The target is a resolvase/invertase-type recombinase catalytic domain-containing protein from Romboutsia.

Target sequence: MSHPIDNYINYKNENVAIYTKKEFENQNIYEHMVGKVSWMHIELEDFGVNIIEFIDSHEEGSYKEINRLIKSVNQGEIQAVLVWDFNEIPLELRISLVEECSKRNVYIDGFLTSLEIKDNN

Starting nanobody, numbered sequentially along its chain: EVQLVESGGGVVQPGGSLRLSCVASRIGSILYIVAWYRQTPGNQRDWLATIDLGGRTAYADSVKGRFTVSRDNAKNTVYLQMNSLRPEDTALYYCRDKVTGYWGQGTLVTVSS

Co-folded model of the target and the binder:
Amino acid sequence: MSHPIDNYINYKNENVAIYTKKEFENQNIYEHMVGKVSWMHIELEDFGVNIIEFIDSHEEGSYKEINRLIKSVNQGEIQAVLVWDFNEIPLELRISLVEECSKRNVYIDGFLTSLEIKDNN
Amino acid sequence: EVQLVESGGGVVQPGGSLRLSCVASRIGSILYIVAWYRQTPGNQRDWLATIDLGGRTAYADSVKGRFTVSRDNAKNTVYLQMNSLRPEDTALYYCRDKVTGYWGQGTLVTVSS
Repeated sequence: MSHPIDNYINYKNENVAIYTKKEFENQNIYEHMVGKVSWMHIELEDFGVNIIEFIDSHEEGSYKEINRLIKSVNQGEIQAVLVWDFNEIPLELRISLVEECSKRNVYIDGFLTSLEIKDNN
Repeated sequence: EVQLVESGGGVVQPGGSLRLSCVASRIGSILYIVAWYRQTPGNQRDWLATIDLGGRTAYADSVKGRFTVSRDNAKNTVYLQMNSLRPEDTALYYCRDKVTGYWGQGTLVTVSS
């Protein structure tokens, strides 16, 4: 499995944030090889990075964790960001996150876009 | 309504070069995370390259060393420089902003021997 983010992870001990929002209460996002968080861990774990999880609840208007992620990027705590799907994030917050990542030289990408672009082999 | 617009496609001989451009159709719109894809009839779109807002890049193995993605933030334009073109590079080329979800209509590149 290859994701474009793999080209930006430089060294062990970098802090890599992963983000998703639950779609419903009790969604099992950790189920091995099925859950959103499981897939993002699988993509990253061979690089020896520190994975920091930012998981918003399913509740409408509840965006505590994306705002916490933006703050962590601003404070220099994060070296790369992988979001499950940018569409889980309101456009204004997507833009804020991406702009903060640019200011801090933090790579950011969406996981699902990788799955859409596999080569035909 | 905002869309992306690709340009710079055309007909070139094998070994030739082309530079594609990607802009937003609405003046003042910002491109965030832009990826290039190509598509041949009957096949899914293939990812080629991505550039983030800060200028960091990634490439598919099939184009590494031949294609270069770049951006000029003052012009809100993303480029794909394609060198050492081969007949198998013939395709419809698209850009997409992963943050906004917008796609372009595509620009055709034909590499004829």

All structures and binding effects described here were computed rather than measured.

## Trial 1: T50I+D52F+K98N

In the starting binder, T50 and D52 in CDR2 only grazed the target, while K98 in CDR3 formed a salt bridge with target D109. With T50I+D52F+K98N, the design was predicted to bind far worse. No reliable bound structure emerged, so the removed charges and added bulk could not be judged separately. The starting design remained the running best.

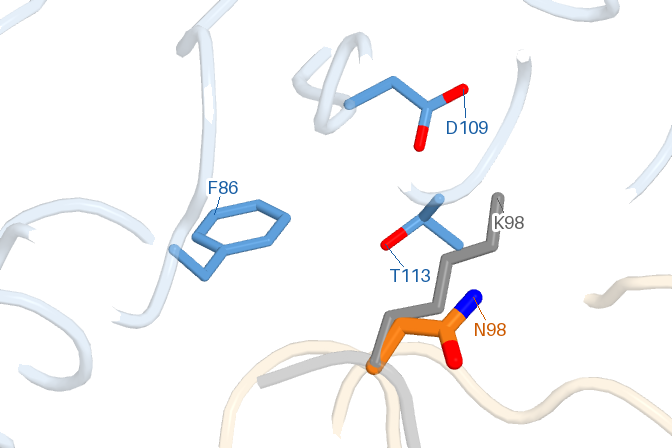
Binder swap K98N near target F86, D109 and T113, with the old side chain gray, the new one orange and target residues blue. The close-ups each come from a single predicted structure, whose polar contacts are dashed; the text follows the consensus of the predictions, so the two can differ.

## Trial 2: I33Y

Binder I33, in CDR1, lay against target F86, V98 and I108. Swapping it for tyrosine was expected to hurt greatly, and the binder could not be placed with confidence. A long ring with a polar tip probably did not fit this hydrophobic patch.

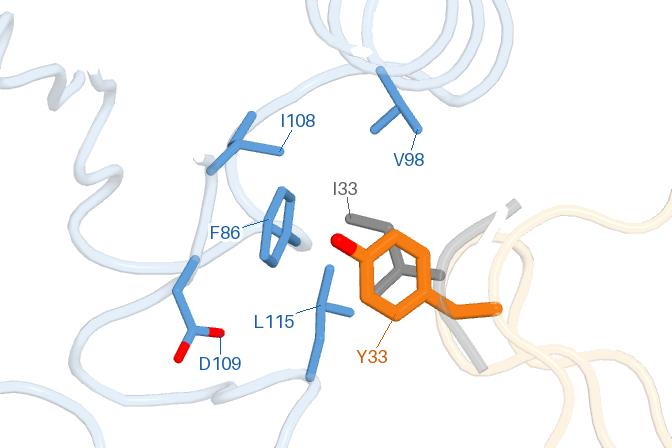
Binder swap I33Y among target F86, V98 and I108.

## Trial 3: K98I

K98I replaced the binder lysine that paired with target D109. The variant was predicted to bind far more tightly and became the running best.

I98 packed against target F86 and T113. Binder Y37 gained a hydrogen bond to the backbone of target T113, binder W47 met target S114, and binder T57 made a backbone hydrogen bond to target N7, although binder R56 stopped packing against target Y8. Covering the F86 ring with a hydrophobic side chain was probably worth more than the salt bridge, whose charges must compete with water.

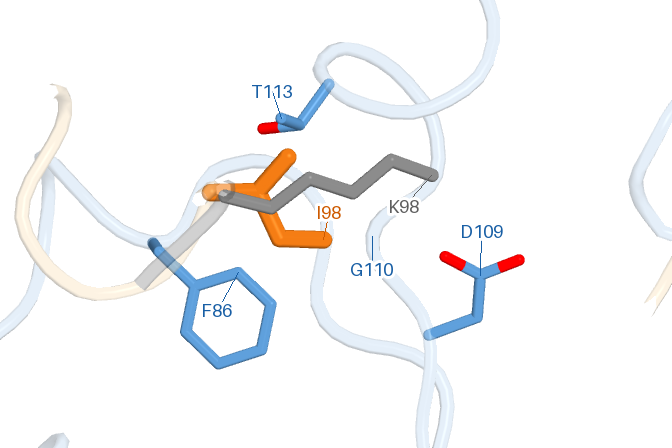
Binder swap K98I beside target F86, D109 and T113.

## Trial 4: I33L+R56V+I98F

This trial combined I33L+R56V+I98F. Binder I33 and I98 both touched target F86, while binder R56, in CDR2, lay along target N105, V106 and Y107 and hydrogen-bonded to N105 and the V106 backbone. The modelled interaction became much weaker. There was no dependable structure to show whether crowding around F86 or losing the arginine's bonds mattered more.

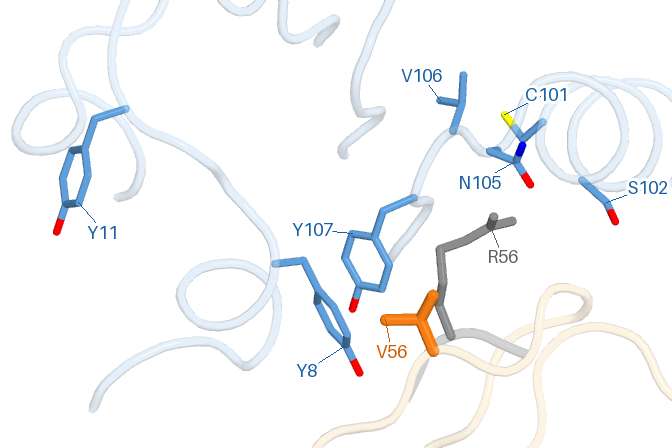
Binder swap R56V near target N105, V106 and Y107.

## Trial 5: D52F+G54S+R56Q

The swaps D52F+G54S+R56Q all fell in CDR2. Binder D52 brushed target V106, Y107 and I108, binder G54 skimmed target S102, and binder R56 bonded to target N105 and V106. Together they were predicted to be strongly deleterious. The binding arrangement was uncertain, leaving the added ring, the lost glycine flexibility and the shorter side chain at 56 all possible causes.

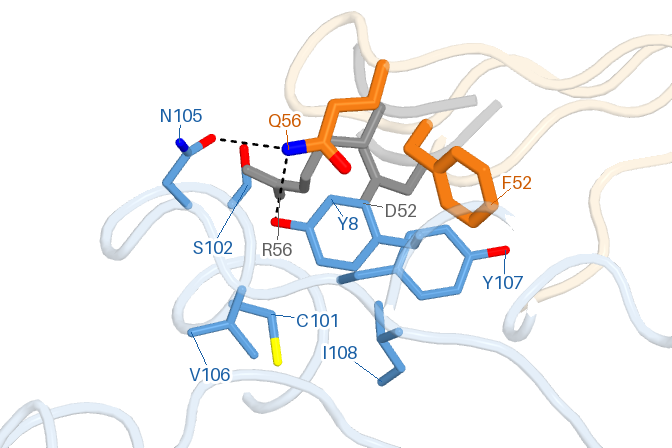
Binder swaps R56Q and D52F beside target N105, V106, Y107 and I108.

## Trial 6: Y32T+I33V+R96K

Y32T+I33V+R96K shortened binder side chains in CDR1 and CDR3. Y32 had rested on target I95 and V98, I33 had touched target F86 and V98, and R96 had just reached target N87. This design was predicted to bind much more weakly and gave no trustworthy complex. Smaller CDR1 residues may have left the target's hydrophobic surface poorly covered, though no swap was isolated.

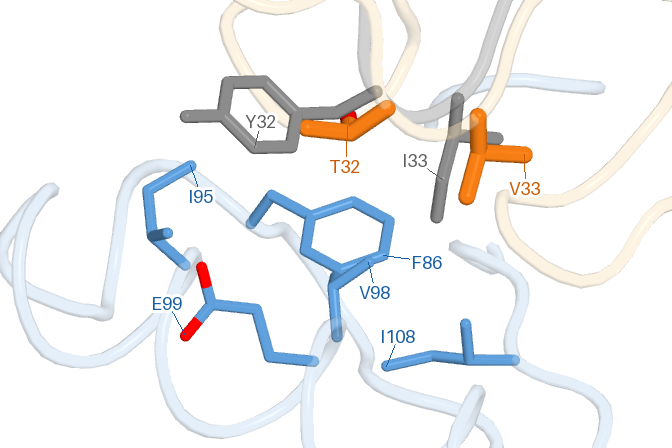
Binder swaps Y32T and I33V facing target F86, I95 and V98.

## Trial 7: R56I

R56I alone replaced the binder arginine that hydrogen-bonded to target N105 and V106. The result was predicted to bind far worse. I56 settled against target Y8 and Y107, and binder T57 lost its backbone bond to target N7. Isoleucine's side chain cannot form hydrogen bonds, and in this version of the loop its packing apparently did not compensate.

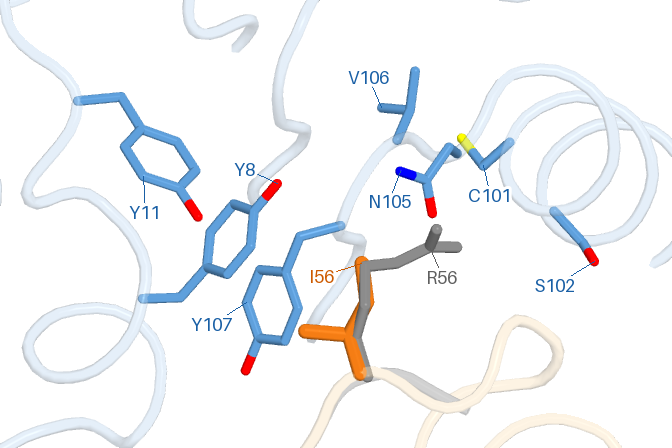
Binder swap R56I near target Y8, N105, V106 and Y107.

## Trial 8: I33L+R56G+I98T

In I33L+R56G+I98T, the binder isoleucines touching target F86 were changed, along with the arginine lying against target N105, V106 and Y107. The combination was expected to hurt severely, and no convincing bound arrangement was found. Glycine removed a side chain outright and threonine offered less hydrophobic surface, but any of the swaps could have contributed.

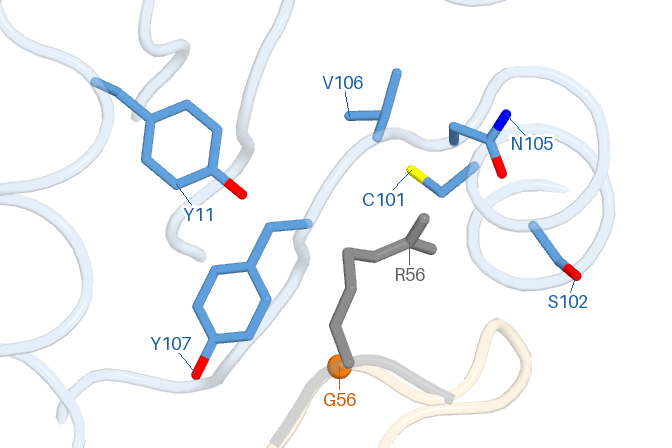
Binder swap R56G beside target N105, V106 and Y107.

## Trial 9: I33L

I33L was next made alone, at the binder position touching target F86 and V98. The modelled interaction grew far weaker. L33 kept only the F86 contact, and the binder shifted, separating its Y32 from target V98 and breaking its T57 bond to target N7. Leucine matches isoleucine in size but branches farther from the backbone, so this site appeared to depend on shape as well as hydrophobicity.

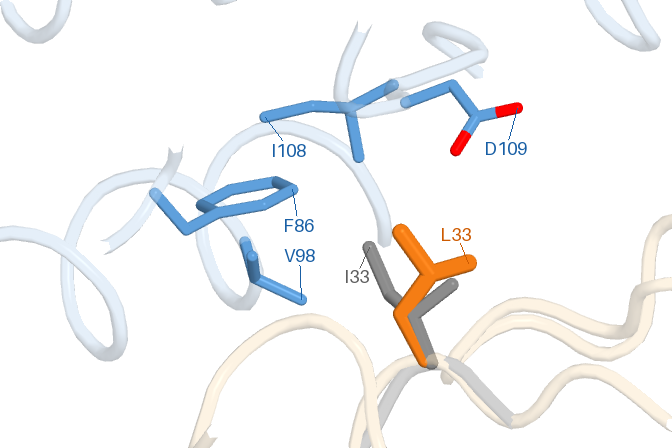
Binder swap I33L among target F86, V98 and I108.

## Trial 10: R56L

Leucine took the place of binder R56, which had contacted target N105, V106 and Y107. The swap was predicted to be highly deleterious. The variant's placement was unreliable, but as with R56I in trial 7, a likely cost was giving up hydrogen bonds with nothing else in the loop to compensate.

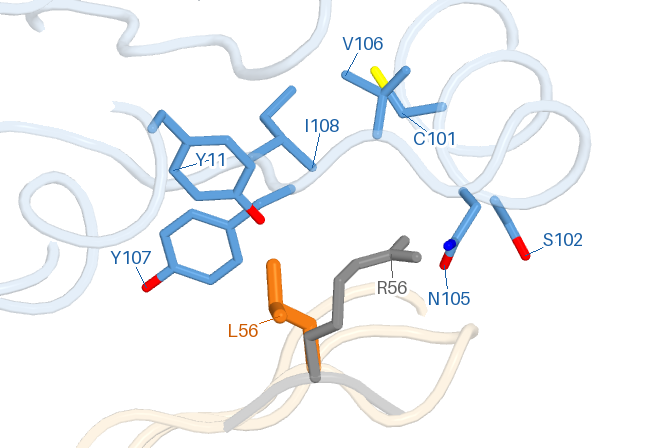
Binder swap R56L, laid onto the earlier design's pose, near target N105, V106 and Y107.

## Trial 11: R96H

R96H changed a binder CDR3 residue that had paired with target E116 at the start but only grazed target N87 in the running best. The variant was predicted to bind much more weakly. H96 made no lasting target contact, and binder Y37, W47 and T57 lost their respective contacts with target T113, S114 and N7. The arginine's slight contact did not explain so large an effect; it may have supported the binder's own shape.

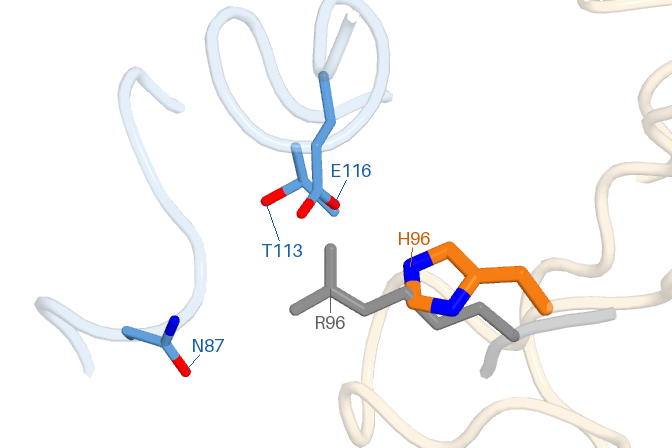
Binder swap R96H near target N87, T113 and E116.

## Trial 12: L53M

Binder L53, in CDR2, lay on a target helix at V98, E99 and S102. With L53M the design was predicted to bind better, and it became the running best, carrying K98I with it.

M53 touched target V98 and S102 but no longer E99. Elsewhere, binder Y32, D52 and V99 gained packing against target E99, Y107 and V98, respectively. Flexible, unbranched methionine may have let the surrounding loops settle closer.

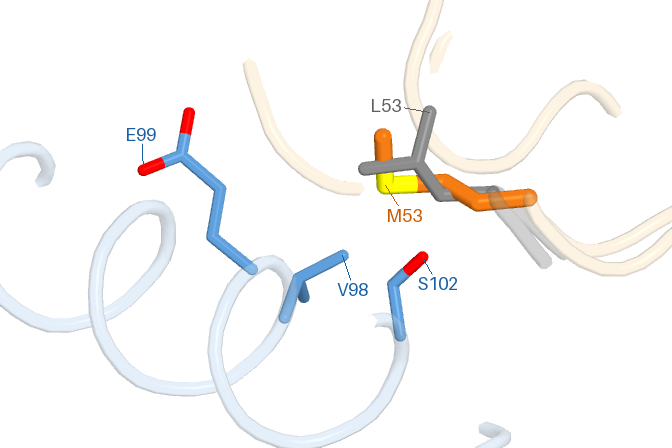
Binder swap L53M against target V98, E99 and S102.

## Trial 13: T57I+V99M+G101S

T57I+V99M+G101S spanned CDR2 and CDR3. Binder T57 had a backbone hydrogen bond to target N7, binder V99 had one to target R94 and packed against target R94 and V98, and binder G101 had no consistent partner. The set was expected to hurt greatly and yielded no credible complex. Side-chain swaps can disturb backbone bonds by reshaping a loop, which may have happened here.

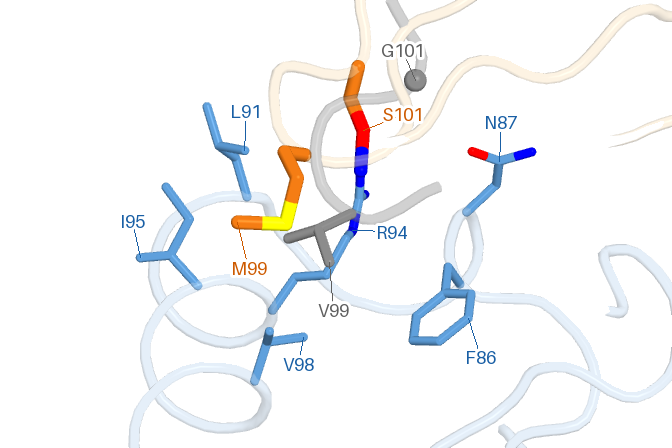
Binder swaps V99M and G101S near target F86, R94 and V98.

## Trial 14: I33V+Y59V+V99I

Before I33V+Y59V+V99I, binder I33 touched target F86 and V98, binder V99 touched target R94 and V98, and binder Y59 in CDR2 made no stable contact. The new design was predicted to bind far worse.

I99 kept its backbone bond to target R94 and added packing against target F86 and I95. However, binder V33 no longer reached F86, and binder T57 lost its bond to target N7. Those losses may have outweighed the added packing, though no single swap could be blamed.

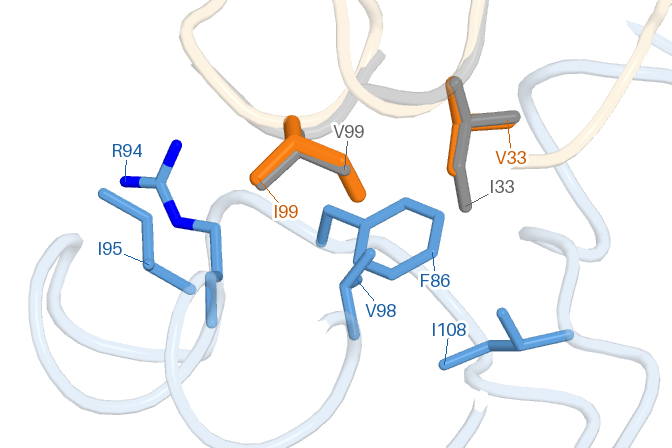
Binder swaps V99I and I33V around target F86, R94, I95 and V98.

## Trial 15: R56I

R56I was repeated with binder M53 present. Here the arginine hydrogen-bonded to the backbone of target N105 and V106 and leaned on target Y107. Again the modelled interaction became far weaker, this time without a well-defined complex. Methionine at 53 apparently did not offset the lost hydrogen bonds.

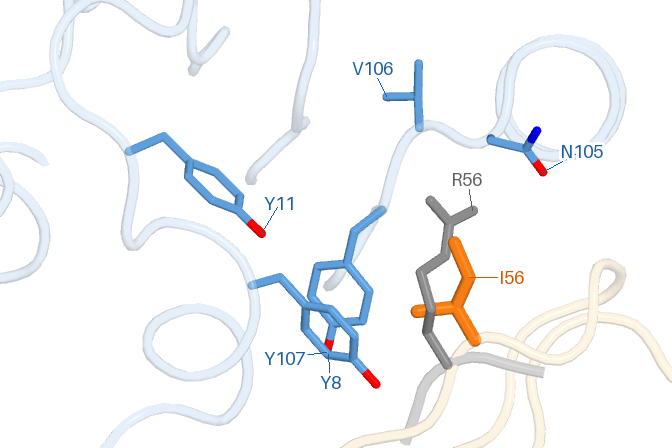
Binder swap R56I alongside target N105, V106 and Y107.

## Trial 16: M53L+R56I+A58T

M53L+R56I+A58T changed CDR2, where binder M53 touched target V98 and S102, binder R56 bonded to target N105 and V106, and binder A58 only skimmed target P4, N7 and Y107. The combination was predicted to be beneficial and became the running best.

L53 regained target E99, I56 packed against target Y107, and T58 reached target N7 and Y107. Binder Y32, D52 and T57 lost their respective contacts with target E99, Y107 and N7. This design differed from the trial 7 variant only by A58T, so threonine made the difference in that setting. Its extra bulk probably filled space that alanine left open, letting the loop hold through packing without the arginine's bonds.

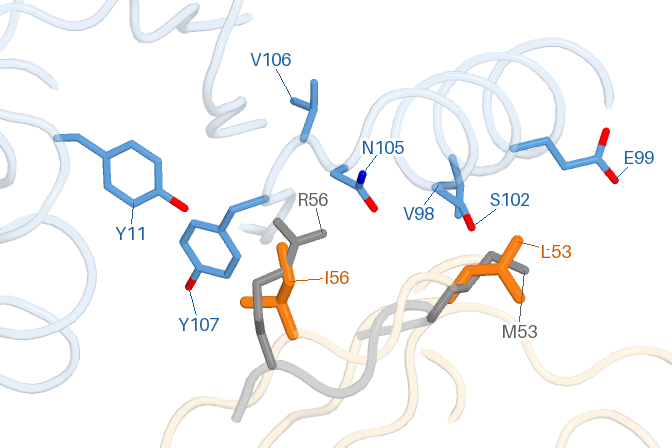
Binder swaps R56I and M53L near target V98, E99, S102 and Y107.

## Trial 17: I56L

I56L replaced the binder isoleucine resting on target Y107 with its isomer. The design was predicted to bind much more weakly. L56 still met Y107, but binder Y32 lost target V98 and binder I33 lost target I108. The different branching may have tilted the binder enough to loosen CDR1.

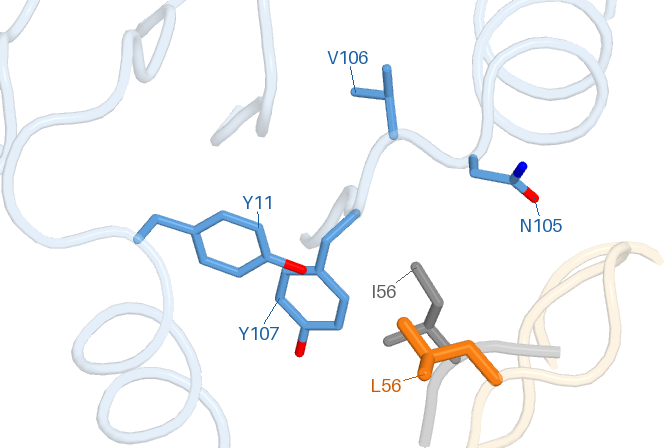
Binder swap I56L beside target Y11, N105, V106 and Y107.

## What this target wants from a binder

The overall best design came from trial 16. It carried R56I+A58T+K98I and was predicted to bind far better than the start, with a confidently modelled interface.

Final sequence: EVQLVESGGGVVQPGGSLRLSCVASRIGSILYIVAWYRQTPGNQRDWLATIDLGGITTYADSVKGRFTVSRDNAKNTVYLQMNSLRPEDTALYYCRDIVTGYWGQGTLVTVSS

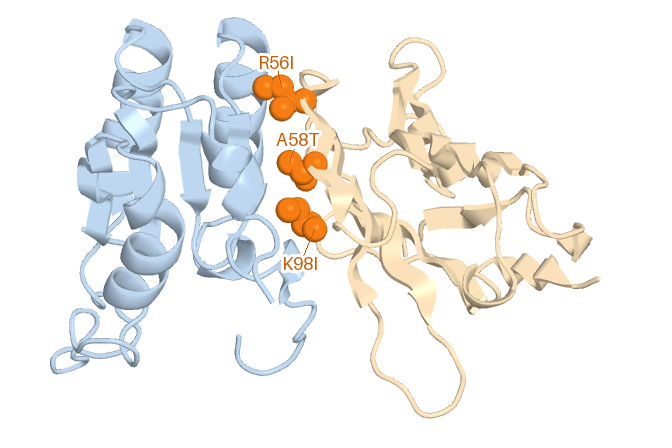
The whole final complex, with the target pale blue, the binder pale orange and side chains that differ from the start as orange spheres.

The predictions favored closely fitted hydrophobic side chains over target F86, I95, V98 and I108. Isoleucine at binder 98 gave the largest single-step gain among the running bests, despite costing a salt bridge. Binder 33 also favored isoleucine, with both leucine and tyrosine expected to hurt greatly. Binder Y32 and L53 covered the target helix around V98, and methionine at 53 was expected to help in the design with R56 and A58.

Near target Y107, the predictions supported either a hydrogen-bonding arginine at binder 56 or isoleucine there together with T58; arginine with T58 was not tried. They disfavored I56 with A58, and L56 with either neighbor.

Around these patches, binder Y37 and D52 hydrogen-bonded to the backbone of target T113 and I108, respectively, binder V99 made a backbone bond to target R94, and the binder's framework W47 lay against target H3, T113 and S114. These residues were never swapped alone, so their individual worth remained uncertain. The predictions also favored keeping binder R96 despite its slight contact, and argued against treating isoleucine and leucine as interchangeable at binder 33 or 56.